Designing an antibody Fv against a Peribacillus endonuclease

The target was a DNA/RNA non-specific endonuclease from Peribacillus, possibly a single domain of it: MNANLNMGEWKKLEISWAKALDGNPPKKVEVKITPVYQGDSKRPASFRINYKIDNSRWERRIFENRSGGR

The starting Fv follows, with heavy (HC) and light (LC) chains each numbered sequentially and unprefixed residues reserved for the target: VH: QVQLVQSGAEVKKPGSSVKVSCKASGGSFSSYGYSWVRQAPGQGLEWMGGIDPSLGMINYAQKFQGRVTITADESTSTAYMELSSLRSEDTAVYYCARLAPYGAVSVYLDVWGQGTMVTVSS VL: QSVLTQPPSVSGAPGQRVTISCTGGNSDIDPVFRAHWYQQLPGAAPKLLIYGRTNRASGVPDRFSGSQSGTSASLAITGLQADDEADYYCQSGLFLGRIVFFGGGTQLTVL

Predicted complex (target, then binder):
């Protein structure tokens, strides 16, 4: 397994989207990813994930960028 | 249309490094992610890692972690892959490929470069 | 070992139908498995053929089709032609992190 993807919460979120896309009837999934920086770093400290399934409210999750080398 | 044009073939000695370039033309460079995929003679495709410049996201396959460095230069619309500590088994064609923009939470490679042959021999 | 399993080879005669399978089996990707397919002609770079399980890339004839049920995906080629002789790769990935996994490839021979 790739070490950058052993974060359980990233995988759980992506699984929930896959289940929605494969639903009966299939649901629409919209995703916006925003990098969040600290100080003058050119590498994001975290990622803000906004998503919406069909006509739901926009949901937000924040994930730390702790394992991505550079 | 969009093209990915890679740098020319290289012959390298064991222990050295190689840096392959991949210039994107005909499109918005920073709107896409880019992957590096290699193929040893007679073998399958092997993902090495990738970069998404707009997200500042870089990830490497575990096998190459520590030896590969992937970068991008937005001003020249060019992605780079550098592989260090070369061995004979690193002899392969190295491809860059663009990640398609996709709203259905999937990842696939819609445009491929022509490939760069890297031969590692004594 | 490939995360995605493909037969090493398949063959068919001109005009026939062949299928190429791609099977998951890795708990990290099986829940999100969506197959994409590439054709690699001899001496050439891979080319996108099918994406999102069933969608044909631009310029791909409709005799190429993709399907998927659960962790089992299939590429079907009908009306087989000599020019279809190539290597075929299935691919999946993880959207968060932009991670790519290839199958081992299938060599199609047209007899």
């Amino acid at each position: 397994m790739n070490a950058n993807l052993n974060m359980g919460e990233w995988k759980k979120l992506e699984i929930s989207w896959a289940k929605a896309l494969d639903g009966n009837p299939p649901k629409k999934v919209e995703v916006k990813i925003t990098p969040v920086y600290q100080g003058d770093s050119k590498r994001p400290a975290s990622f803000r994930i906004n998503y919406k399934i069909d006509n739901s409210r926009w949901e937000r999750r924040i994930f730390e960028n702790r394992s991505g080398g550079r | 249309q969009v093209q990915l044009v890679q740098s020319g073939a290289e012959v390298k000695k064991p222990g050295s490094s190689v840096k392959v370039s991949c210039k994107a033309s005909g499109g918005s460079f920073s709107s896409y992610g880019y992957s590096w995929v290699r193929q040893a003679p007679g073998q399958g495709l092997e993902w090495m890692g990738g970069i998404d410049p707009s997200l500042g996201m870089i990830n490497y396959a575990q096998k190459f972690q520590g030896r590969v460095t992937i970068t991008a230069d937005e001003s020249t619309s060019t992605a780079y892959m550098e592989l260090s500590s070369l061995r004979s088994e690193d002899t392969a064609v190295y491809y860059c490929a663009r990640l398609a923009p996709y709203g259905a939470v999937s990842v696939y490679l819609d445009v491929w470069g022509q490939g760069t042959m890297v031969t590692v021999s004594s | 070992q490939s995360v995605l399993t493909q037969p090493p080879s398949v063959s068919g005669a001109p005009g026939q139908r062949v299928t190429i399978s791609c099977t998951g089996g890795n708990s990290d990707i099986d829940p999100v498995f969506r197959a994409h397919w590439y054709q690699q002609l001899p001496g050439a770079a891979p080319k996108l053929l099918i994406y999102g399980r069933t969608n044909r890339a631009s310029g791909v004839p409709d005799r190429f089709s993709g399907s998927q049920s659960g962790t089992s995906a299939s590429l079907a080629i009908t009306g087989l032609q000599a020019d279809d002789e190539a290597d075929y790769y299935c691919q999946s990935g993880l959207f968060l992190g932009r991670i790519v996994f290839f199958g081992g490839g299938t060599q199609l021979t047209v007899l």

Every structure and change in binding described here was computed, and none was measured.

We began with LC D28→Y and LC V32→D. The aspartate had formed a salt bridge with K11, and the valine had rested on E14, I15 and A18. Predicted affinity stayed about level, so the starting design remained the baseline. Neither new residue held a steady contact, but the pose shifted, and fresh packing on W17, A18 and M7 may have compensated.

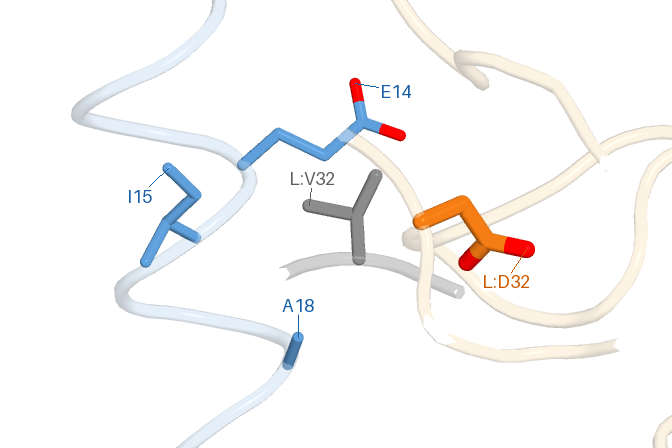
LC V32→D beside E14, I15 and A18, with the old side chain gray, the new one orange and target residues blue. In every panel, a dashed line is a polar contact in that particular model; the text follows the consensus of the predictions, so the two can differ.

Next came HC G103→Q and LC L94→R, at positions that had only grazed V29 and E14, respectively. Predicted affinity rose, and both substitutions entered the baseline. LC R94 formed a salt bridge with E14, while HC Q103 merely brushed V31. Pairing that helix glutamate with a positive charge probably helped, though HC Y102 also gained packing on V31, and HC M57 and HC I58 reached M1.

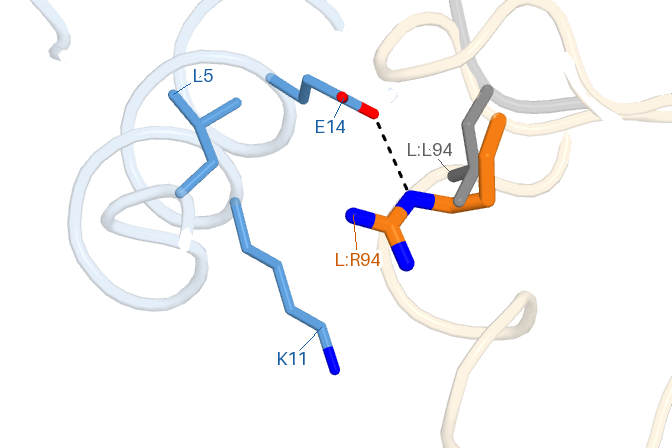
LC L94→R with L5, K11 and E14.

The third step combined HC Y102→I, LC R34→N and LC L96→F. The tyrosine had covered V31, K32 and I33, hydrogen-bonding to the I33 backbone. The arginine had met L21 and paired with D22, and the leucine had touched M1, M7, W10 and E14. The variant scored below the baseline. LC F96 packed broadly around W10 and W17, but HC I102 kept only I33 and LC N34 lost contact, losses that probably outweighed the new packing.

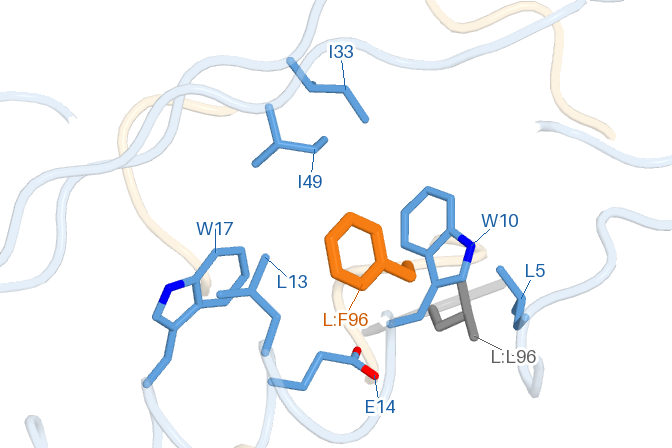
LC L96→F among W10, L13, E14, W17 and I49.

Then we tried HC Y102→R, LC S27→T and LC R94→S, replacing the tyrosine on the V31–I33 strand, a serine skimming K11 and the partner of E14. This was predicted to diminish binding. The pose moved, HC R102 hardly reached I33, LC T27 touched nothing steadily, and LC S94 offered E14 only a hydrogen bond. Losing both ring packing and a salt bridge was a plausible cause.

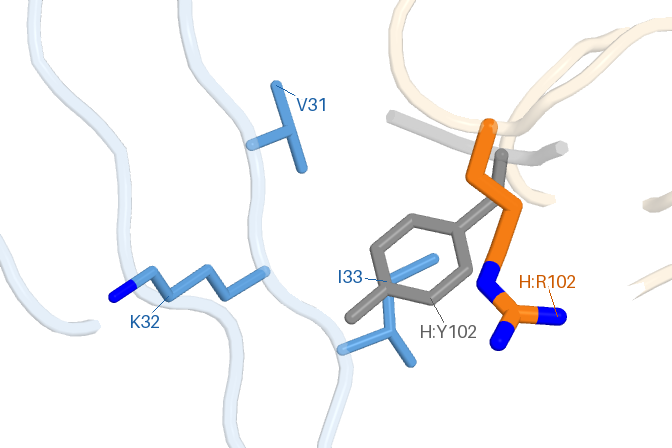
HC Y102→R against V31, K32 and I33.

HC L55→G, HC Y102→K and LC R53→W changed a leucine on I33, the neighboring tyrosine on the strand and a second arginine paired with D22. Predicted affinity fell sharply. No reliable pose emerged, so the cost could not be divided between lost hydrophobic cover and lost charge.

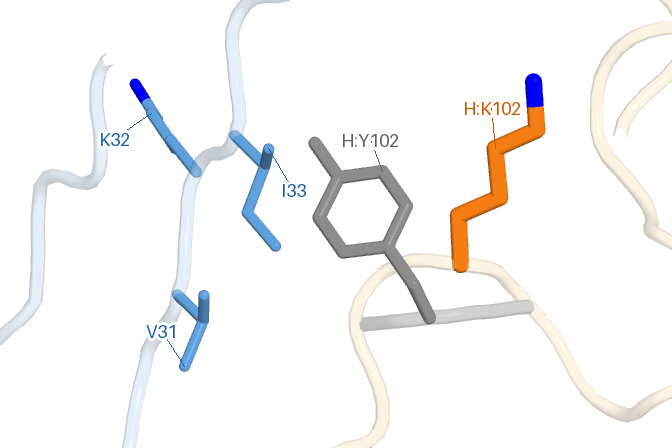
HC Y102→K laid onto the earlier pose, beside V31, K32 and I33.

The sixth step made HC G56→L, LC L96→E and LC G97→E. The HC glycine had lain near Y37 and P44, the leucine on M1, M7, W10 and E14, and the LC glycine near M1. The set was predicted to be very harmful, and the complex could not be modelled with confidence. Two carboxylates probably suited a greasy patch bordered by E14 poorly.

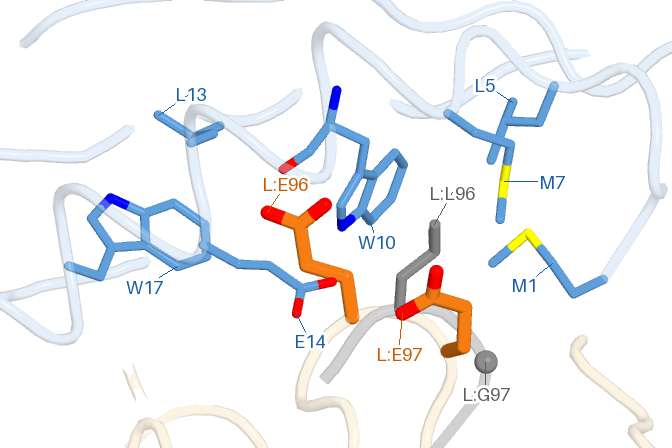
LC L96→E and LC G97→E laid onto the earlier pose, near M1, M7, W10 and E14.

HC L55→Y, LC F95→W and LC L96→D followed. The leucines had contacted I33 and the W10 patch, respectively, and the phenylalanine had lain against E14, W17 and I33. This variant scored far below the baseline, again without a dependable pose. An acid at LC 96 was once more a suspect, although the larger rings might also have crowded I33.

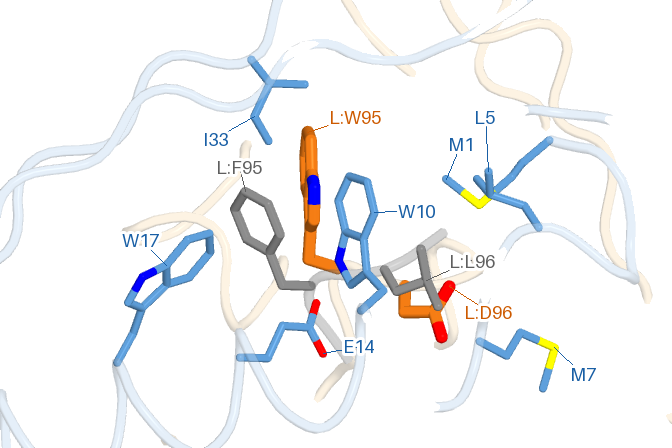
LC L96→D and LC F95→W near W10, E14, W17 and I33.

We then made LC P31→G, LC F95→M and LC G97→L, where the old residues had touched I15, the E14/W17/I33 surface and, faintly, M1. Together they were predicted to boost binding, and all three joined the baseline. LC L97 now packed on L5 and N6, LC M95 lay on W17 with a backbone hydrogen bond to E14, and LC G31 skimmed I15 and A18. LC R94 and LC L96 gained packing too, though LC D28 lost its salt bridge to K11. The leucine's reach into the N-terminal loop may have helped, but was not tested alone.

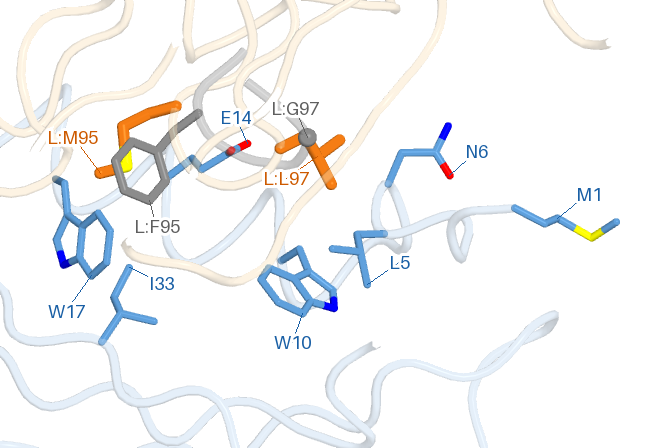
LC F95→M and LC G97→L with L5, N6, E14 and W17.

The ninth step brought HC G56→R, LC S27→R and LC M95→F. The glycine had grazed Y37 and P44, the serine had a backbone hydrogen bond to K11, and the methionine had met E14 and W17. Predicted affinity fell. Both LC replacements kept those contacts, and HC R56 packed on Y37 and P44, while LC L97 slipped off L5. The contacts gave no clear explanation.

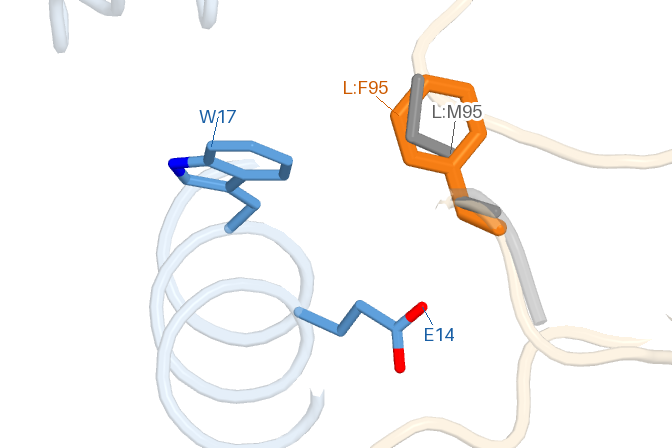
LC M95→F beside E14 and W17.

HC L55→A, LC I29→P and LC L97→S replaced residues that had packed on I33, brushed K11 and covered L5 and N6, respectively. The combination was predicted to diminish binding greatly and yielded no trustworthy pose. Trimming two leucines presumably removed useful packing, and proline may have distorted the first LC binding loop.

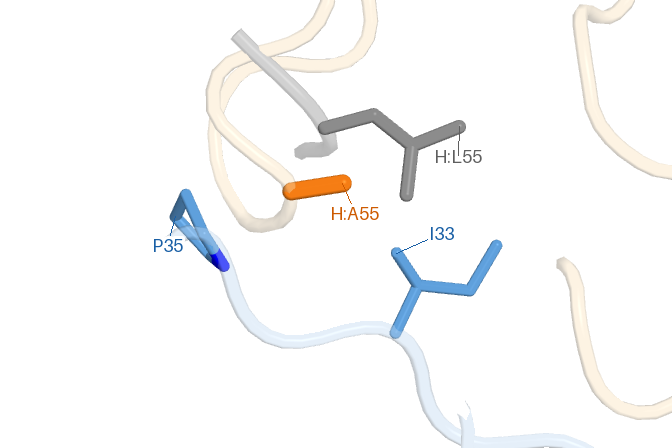
HC L55→A next to I33 and P35.

HC G56→R and LC S27→R returned, at the positions near Y37/P44 and K11, this time with LC R98→K, where the arginine had no lasting contact. The result scored far below the baseline. HC R56 again lay on Y37 and P44, and LC K98 stayed clear of the target. LC R34 lost packing on D22, and LC L96 traded I49 for I33, but these changes hardly explained so large a drop.

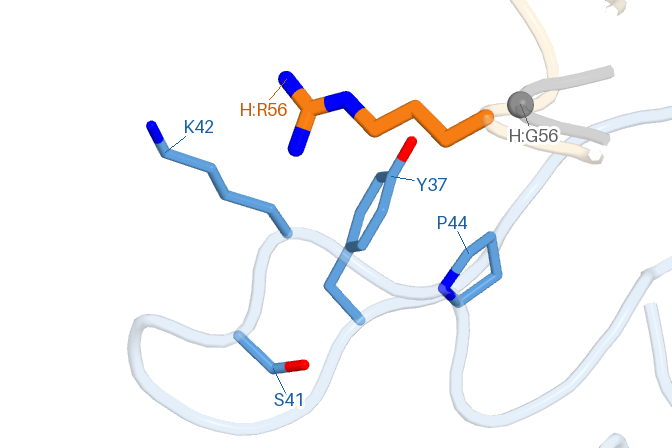
HC G56→R with Y37, S41, K42 and P44.

The twelfth step joined HC V107→I, at a position without steady contact, to LC S27→R by K11 and LC M95→F by E14 and W17. It was predicted to be harmless, and the baseline stood. HC I107 made no contact, and the LC replacements kept their partners. Since the same LC pair had scored lower alongside HC G56→R, suspicion moved to that arginine.

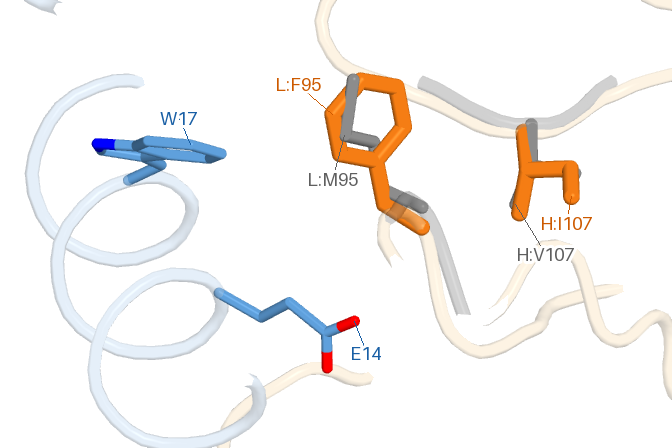
LC M95→F and HC V107→I, shown with E14 and W17.

Next were LC V32→F, LC R34→M and LC L97→G. The valine had sat on E14 and I15, the arginine on A18, L21 and its charge partner D22, and the leucine on L5 and N6. Predicted affinity fell steeply. LC F32 packed on A18 instead, LC M34 only brushed L21, and LC G97 lost contact. HC V105 also came away from L21, V29 and V31, suggesting that the disturbance had spread to the hydrophobic center.

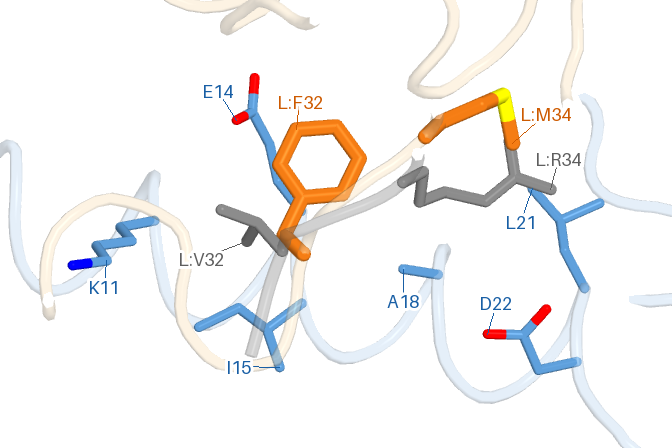
LC V32→F and LC R34→M along E14, I15, A18, L21 and D22.

HC I58→V, HC Y102→N and LC I29→L altered a residue with no steady contact, the tyrosine on V31–I33 and an isoleucine grazing K11. They were predicted to be strongly harmful. HC V58 and LC L29 made only glancing contacts, and HC N102 scarcely reached I33. The other substitutions being conservative, losing the tyrosine's ring and hydrogen bond was the likeliest cause.

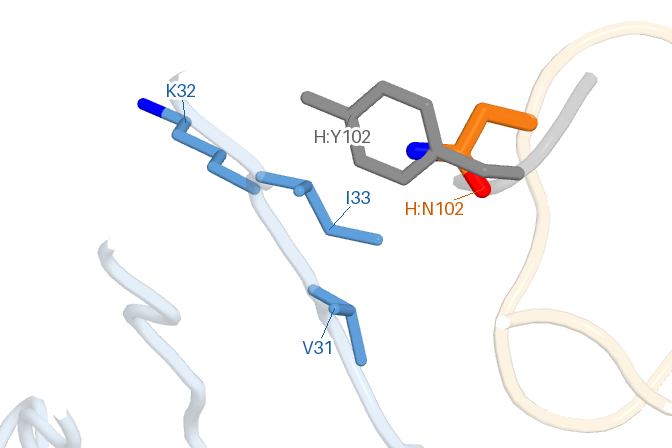
HC Y102→N against V31, K32 and I33.

We then paired HC G56→R, near Y37 and P44, with LC M95→F, on E14 and W17. The pair scored below the baseline. LC F95 kept its contacts and HC R56 packed on P44, but HC Y102 lost its hydrogen bond and LC L97 left L5. Every variant that enlarged HC G56 had scored lower, suggesting that this loop needed glycine's small size or flexibility.

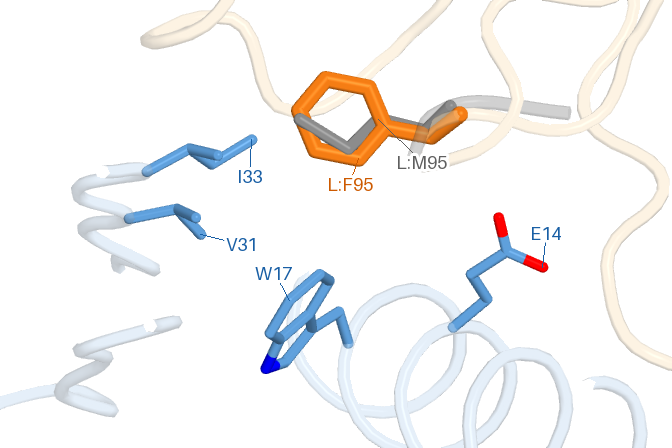
LC M95→F with E14, W17, V31 and I33.

HC Q103→T, LC S27→D and LC D30→A changed a glutamine brushing V31 and two residues with backbone hydrogen bonds to K11. Predicted affinity was essentially unchanged, and the baseline was kept. All three contacts survived, probably because a glancing touch and backbone bonds depend little on the side chain.

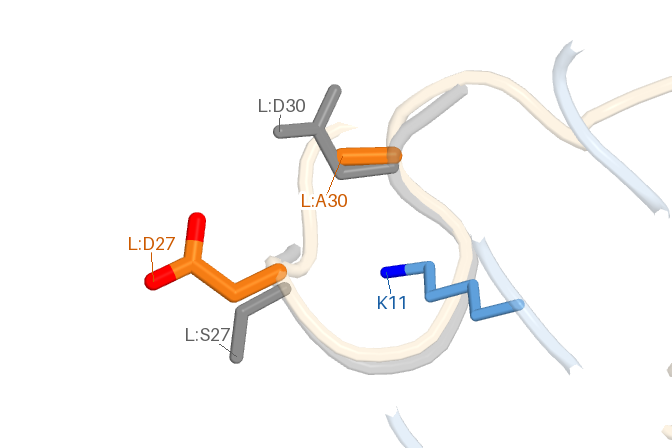
LC D30→A and LC S27→D around K11.

HC V105→I and LC R34→M replaced the valine nestled among W17, L21, V29 and V31 and the arginine on A18, L21 and D22. This was predicted to be harmful. HC I105 kept the same partners, whereas LC M34 merely grazed L21. The missing D22 salt bridge was the likelier cause, though crowding by isoleucine could not be excluded.

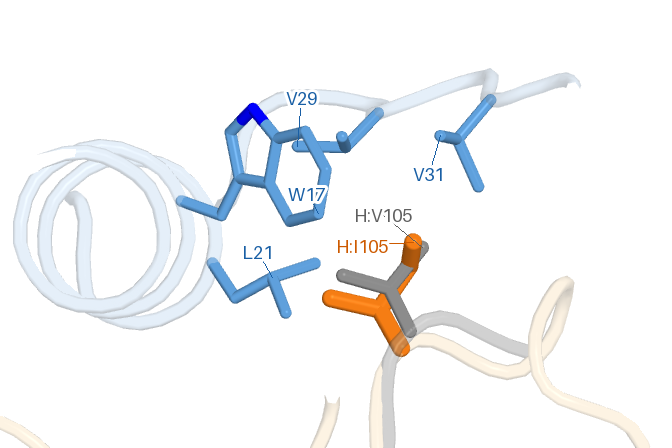
HC V105→I among W17, L21, V29 and V31.

The best design overall came from the eighth step and carried HC G103→Q with LC P31→G, L94→R, F95→M and G97→L. It was predicted to bind far better than the start, with moderate confidence in the modelled interface.

Its sequence was: VH: QVQLVQSGAEVKKPGSSVKVSCKASGGSFSSYGYSWVRQAPGQGLEWMGGIDPSLGMINYAQKFQGRVTITADESTSTAYMELSSLRSEDTAVYYCARLAPYQAVSVYLDVWGQGTMVTVSS VL: QSVLTQPPSVSGAPGQRVTISCTGGNSDIDGVFRAHWYQQLPGAAPKLLIYGRTNRASGVPDRFSGSQSGTSASLAITGLQADDEADYYCQSGRMLLRIVFFGGGTQLTVL

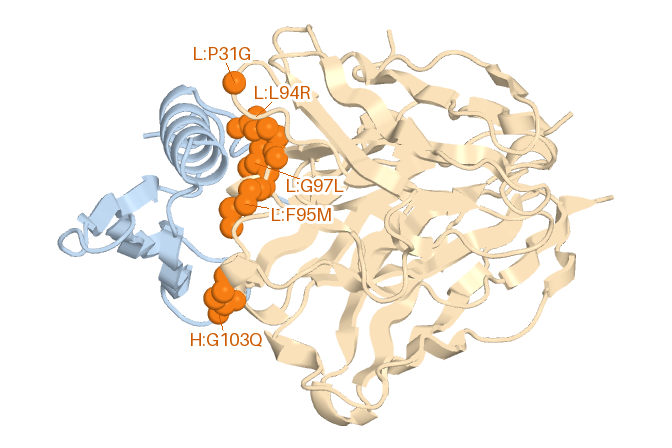
The final complex, with the target pale blue, the binder pale orange and side chains that differ from the start as orange spheres.

Taken together, the predictions favored hydrophobic cover across the target's helix and strands: valine at HC 105 among W17, L21, V29 and V31, leucine at HC 55 on I33, methionine at HC 57 on F47, and tyrosine at HC 102 along V31–I33. On the LC side, they favored methionine or phenylalanine at 95 on W17, leucine at 96 by W10 and W17, and leucine at 97 on L5 and N6. The helix's acids were best met by arginines, LC R94 for E14 and LC R34 and LC R53 for D22, while LC 27 and LC 30 tolerated variety. Although substitutions were always tested in groups, the predictions argued against acids at LC 96, bulk at HC 56, and giving up HC L55, HC Y102 or those salt bridges.